The binder covered the edge of a β-strand and the neighbouring helix of the small ubiquitin-related modifier 2-like protein from Salvia hispanica. All structures and binding effects described here were computed, not measured.

Target sequence: MADAKIEISFKNQAGEQMYVRVKVSTEIKRLLKSYCIQKHLEYGTVDFYLEGIRVPRIGTIGQAGLKDDDIIDVVAPVFGGGPSNPSC

Starting nanobody (VHH): QVQLQESGGGLVQPGGSLTLSCAASGYTGIIDAMGWFRQAPGKENEGVAAIDYDGDIITYADSVKGRFTISRDNAKDTVYLRMNSLKPEDTAIYYCASLVYDRRLRKLILYWGQGTQVTVSS

With each chain numbered sequentially, CDR2 and the framework after it paired with target strand residues Gln17 to Lys23. Other CDR2, framework and CDR3 side chains met the target helix from Arg30 to His40. Each candidate carried one swap in the binder, made on the best design so far.

Relative to the starting design, Thr59Tyr greatly weakened the predicted association. In CDR2, Thr59 had rested against target Met18 and Val20. The candidate had no reliable pose, but the aromatic ring was probably too large for this site.

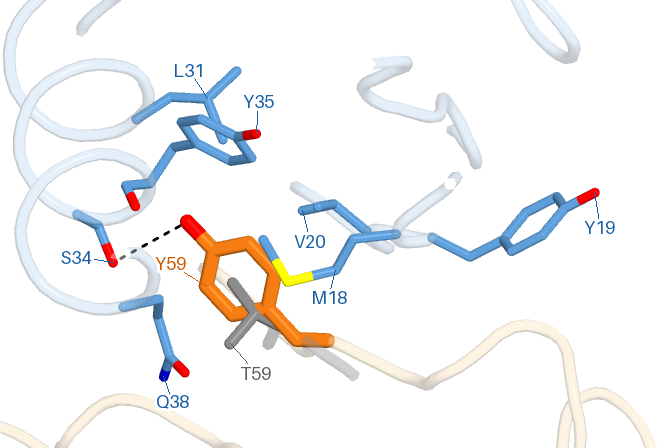
Thr59Tyr near target Met18, Val20 and Gln38, with the old side chain gray, the new one orange and target residues blue. In every panel, a dashed line is a polar contact in that particular model; the discussion ignores those that don't recur across predictions.

With Ile57Thr, the modelled association seemed to deteriorate sharply. Ile57 in CDR2 had nestled against target Val22, Thr26 and Arg30. The candidate could not be placed with confidence, perhaps because the smaller, polar threonine filled that space poorly.

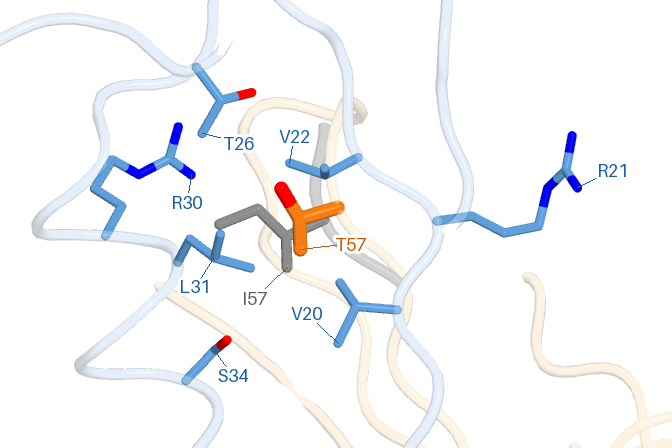
Ile57Thr, laid onto the earlier pose, near target Val22, Thr26 and Arg30.

As for Ile58Val, predicted binding suffered. This CDR2 residue had formed a backbone hydrogen bond with target Arg21, and the new pose was uncertain. Valine can make the same bond, so that contact did not explain the loss.

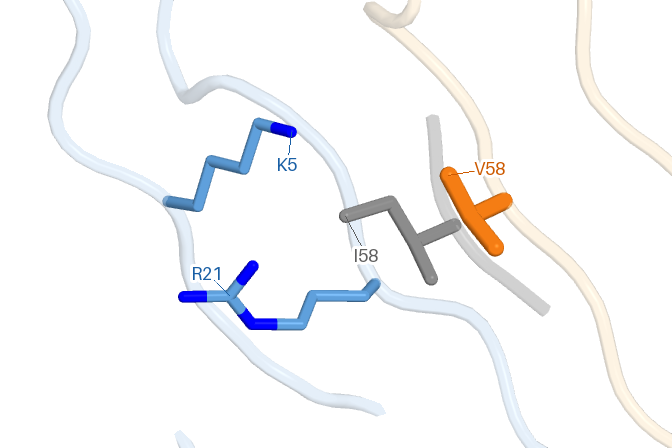
Ile58Val beside target Lys5 and Arg21.

When Gly55Phe was modelled, the complex was strongly destabilized. The backbone of Gly55 had hydrogen-bonded to target Lys5, and no dependable pose remained. The CDR2 turn may have needed glycine's flexibility or small size.

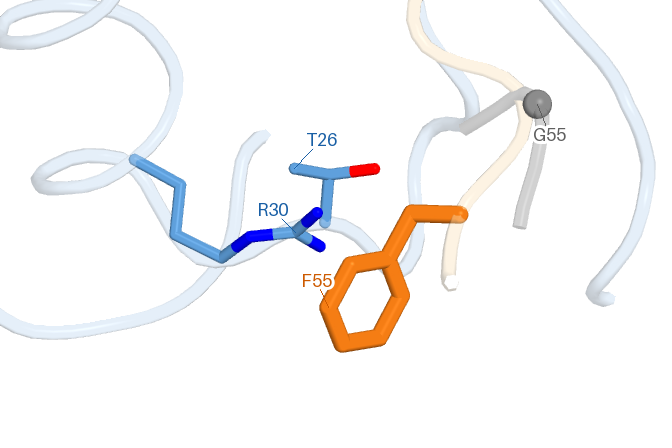
Gly55Phe, laid onto the earlier pose, near target Thr26 and Arg30.

Compared with the starting design, still the best so far, Ile57His greatly weakened the computed association. Isoleucine's packing against target Val22, Thr26 and Arg30 gave way to an unresolved arrangement. Like threonine, the polar ring was apparently a poor substitute for an aliphatic side chain.

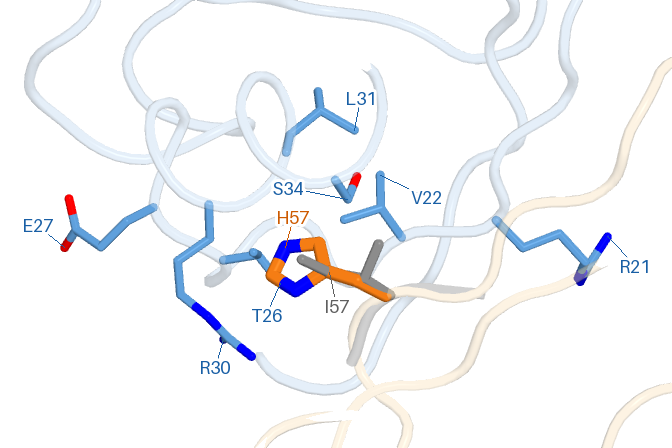
Ile57His, superimposed on the earlier pose, among target Val22, Thr26, Arg30 and Leu31.

With Asp52His, the predicted association seemed to improve greatly, and the swap was carried forward. This CDR2 position traded a salt bridge with target Arg30 for hydrogen bonds to both Arg30 and Ser34, suggesting that histidine could reach further along the helix. Nearby, binder Asp54 gained a backbone hydrogen bond to target Lys23, while binder Asp56 gained hydrogen bonds to target Thr26 and lost its salt bridge with Lys23.

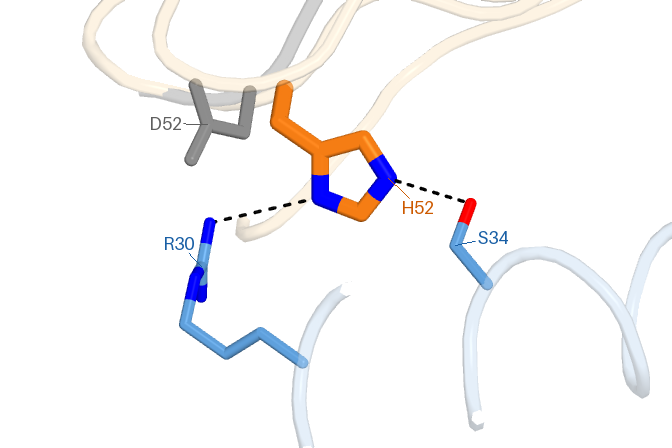
Asp52His beside target Arg30 and Ser34.

In the case of Leu99Asp, computed binding suffered relative to the His52 design. Leu99 in CDR3 had lain against target Ile37, which aspartate only grazed. A short, charged side chain was presumably ill suited to this hydrophobic partner.

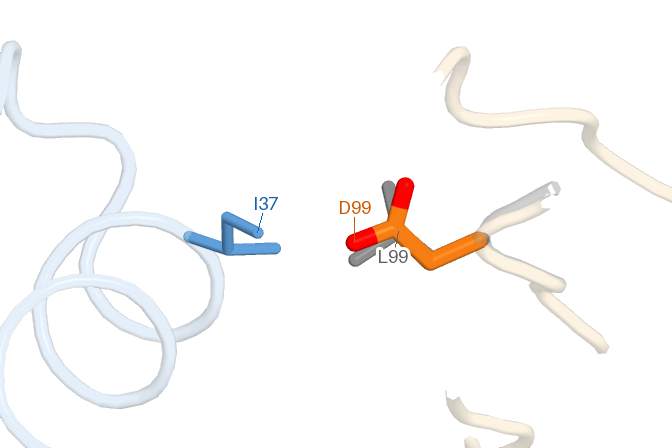
Leu99Asp beside target Ile37.

When Tyr53Arg was modelled, the complex was stabilized, and the swap was kept alongside His52. Tyr53 in CDR2 had made no lasting target contact, whereas arginine sat close to target Arg30. Like charges ordinarily repel, so the contacts left this gain unexplained.

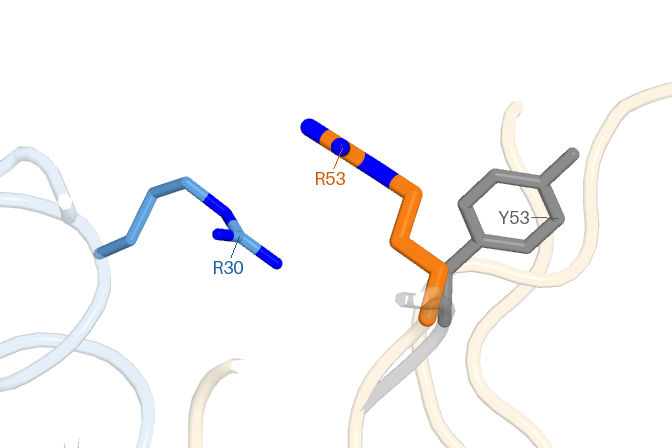
Tyr53Arg beside target Arg30.

Relative to the best design so far, Asp32Glu strengthened the predicted association and was also retained. Either acid at this CDR1 position formed a salt bridge with target Arg30, but the longer glutamate may have let its neighbours settle differently. Binder Arg53 and Asp56 now packed against Arg30, and Asp56 recovered its salt bridge with target Lys23. In exchange, Asp56 lost its hydrogen bonds to target Thr26, and binder Thr59 its packing against target Gln38.

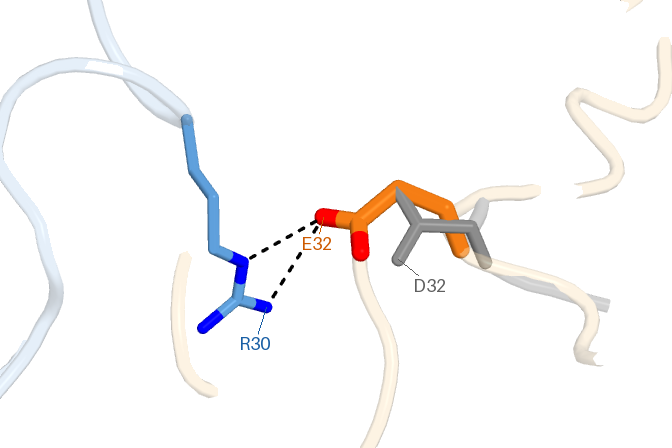
Asp32Glu beside target Arg30.

With the reversion Arg53Tyr, the modelled association seemed to deteriorate. Tyrosine did not reproduce arginine's packing against target Arg30. Binder Asp54 lost its hydrogen bond to target Lys23, and binder Asp56 its Lys23 salt bridge and Arg30 packing, suggesting that arginine helped seat the loop.

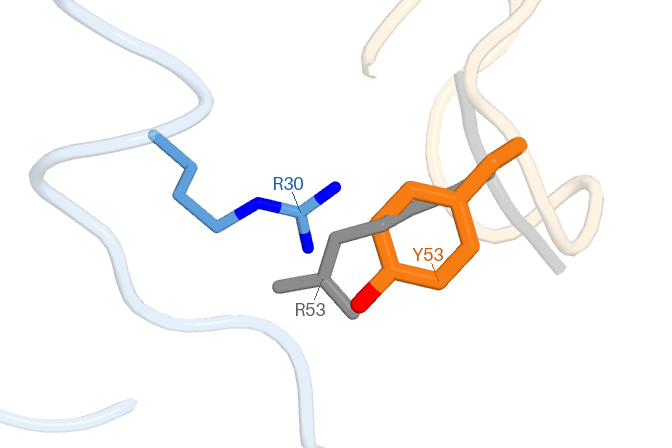
Arg53Tyr beside target Arg30.

As for Asp56Lys, predicted binding suffered severely. Asp56 in CDR2 had paired with the backbone of target Lys23 and formed salt bridges with both Lys23 and Arg30. No credible pose emerged with lysine, which probably put a positive charge between two others.

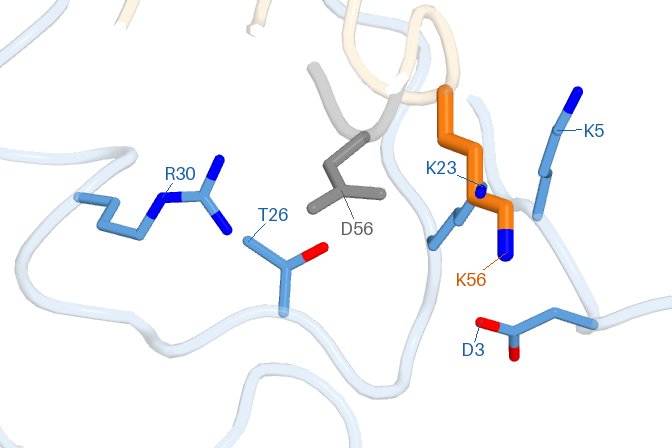
Asp56Lys, laid onto the earlier pose, near target Lys5, Lys23 and Arg30.

When His52Thr was modelled, the complex was strongly destabilized. Histidine had hydrogen-bonded to target Ser34, while threonine merely brushed target Arg30 and was probably too short to replace it. The salt bridge from binder Glu32 to Arg30 also disappeared, and new contacts, including a salt bridge from binder Lys65 to target Glu7, did not compensate.

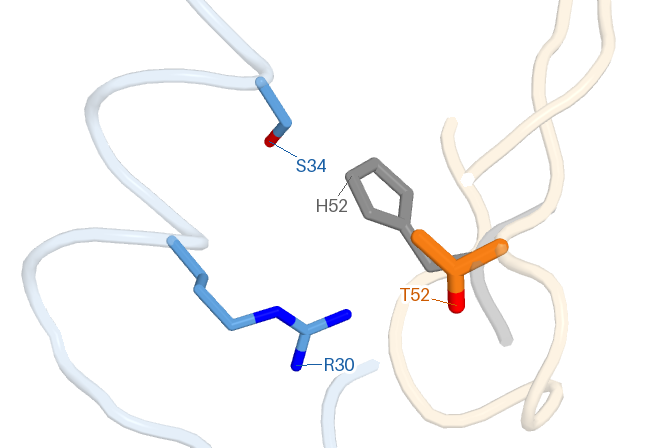
His52Thr beside target Arg30 and Ser34.

Against the best design so far, Ile57Asp greatly weakened the computed association. Ile57 had by then been lodged against target Thr26, Arg30 and Leu31, and the candidate had no trustworthy pose. Despite the nearby arginine, nonpolar packing seemed to matter more here than a complementary charge.

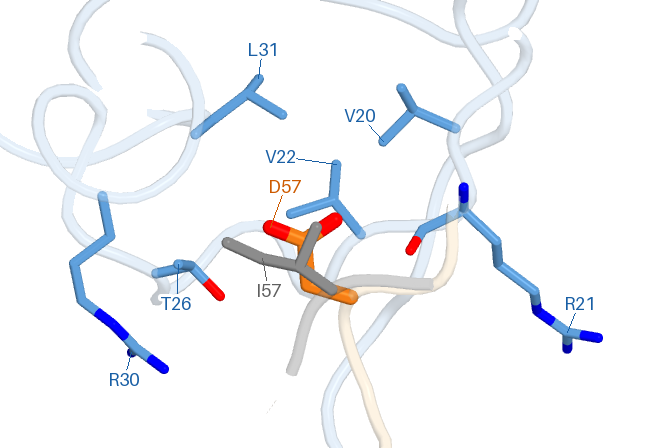
Ile57Asp, superimposed on the earlier pose, near target Thr26, Arg30 and Leu31.

With Arg53Asn, the predicted association seemed to deteriorate. Asparagine scarcely reached target Arg30, and binder Asp54 and Asp56 lost the same contacts as in the tyrosine reversion. Both results suggested that arginine's packing and support of the loop outweighed the charge repulsion.

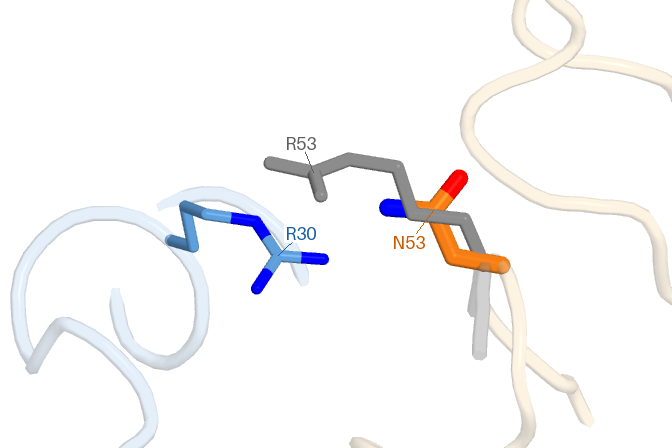
Arg53Asn beside target Arg30.

In the case of Leu99Val, computed binding was essentially unaffected, and leucine stayed. Both side chains packed against target Ile37, so a smaller aliphatic group appeared sufficient.

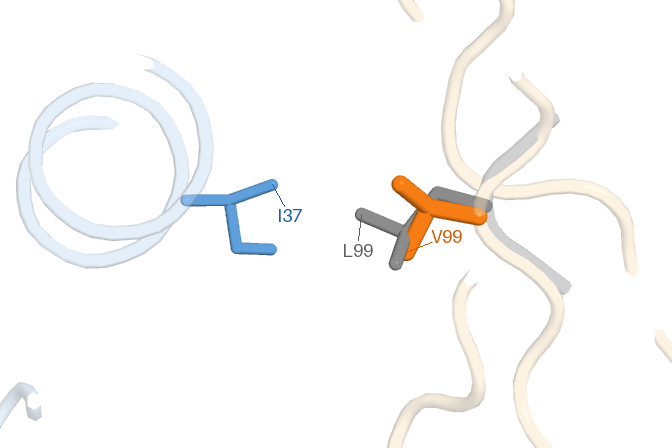
Leu99Val beside target Ile37.

When Leu99Tyr was modelled, the complex was greatly destabilized. Tyrosine kept the packing against target Ile37 and added a hydrogen bond to its backbone, but contacts shifted elsewhere. Although some new ones formed, hydrogen bonds were lost from the backbone of binder Asn45 to target His40 and from binder His52 to target Ser34, and binder Ile57 left target Leu31. The bulky ring may have displaced the binder along the helix.

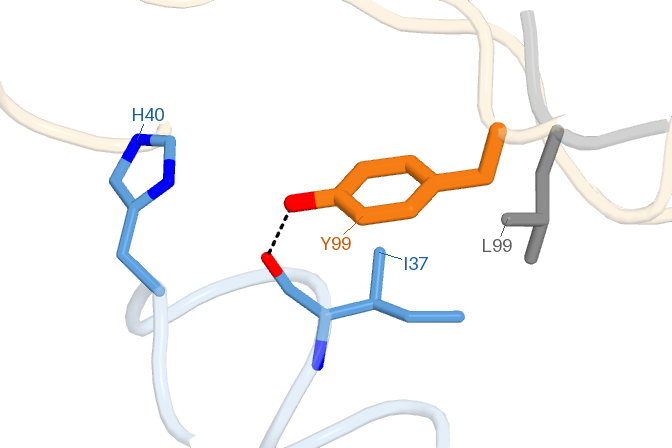
Leu99Tyr beside target Ile37 and His40.

Relative to the best design so far, Ile58Trp greatly weakened the predicted association. Isoleucine had paired with target Arg21 through the backbone, and the candidate could not be reliably positioned. That contact did not explain why both valine and tryptophan fared worse, though isoleucine may have helped shape the binder's own strand.

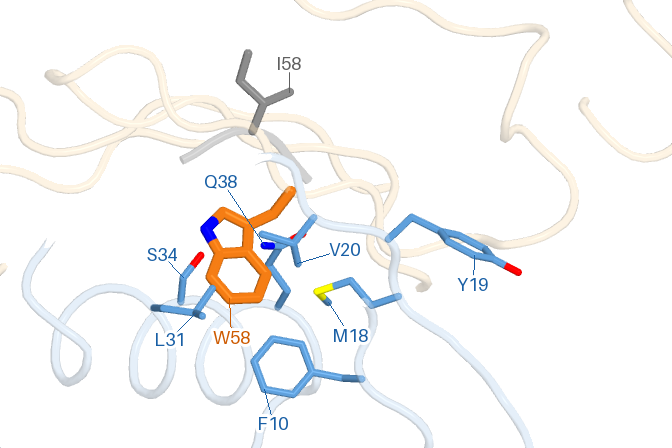
Ile58Trp, laid onto the earlier pose, with target Met18, Tyr19 and Val20.

The best design overall combined Asp32Glu, Asp52His and Tyr53Arg. It was predicted to bind far better than the starting design, and its interface was modelled with confidence.

Final sequence: QVQLQESGGGLVQPGGSLTLSCAASGYTGIIEAMGWFRQAPGKENEGVAAIHRDGDIITYADSVKGRFTISRDNAKDTVYLRMNSLKPEDTAIYYCASLVYDRRLRKLILYWGQGTQVTVSS

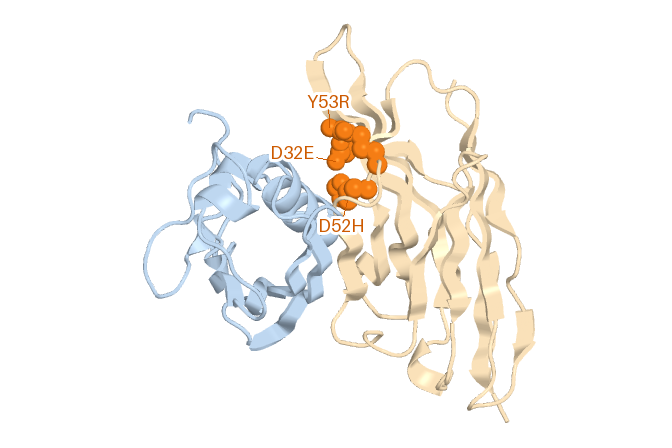
The final complex, with the target pale blue, the binder pale orange and the Asp32Glu, Asp52His and Tyr53Arg side chains as orange spheres.

Taken together, the predictions favored a binder whose backbone at Asp56, Ile58, Tyr60 and Asp62 paired with target Lys23, Arg21, Tyr19 and Gln17, respectively. Around target Arg30, they favored glutamate at binder position 32, an aspartate at 56 that also reached target Lys23, and an arginine at 53 packed alongside. Histidine at 52, hydrogen-bonded to target Ser34, gave the largest predicted gain. Aliphatic side chains suited two sites: isoleucine at 57 against target Thr26, Arg30 and Leu31, and leucine or valine at 99 against target Ile37. Binder Phe37 and Asn45 met the helix end at target His40, but were never varied.

The predictions disfavored polar replacements at binder position 57, a positive charge at 56, threonine at 52, and aspartate at 99. They also favored keeping Gly55, Ile58 and Thr59: a large aromatic residue at any of these positions, or at 99, was very costly, and even trimming Ile58 to valine reduced the expected binding.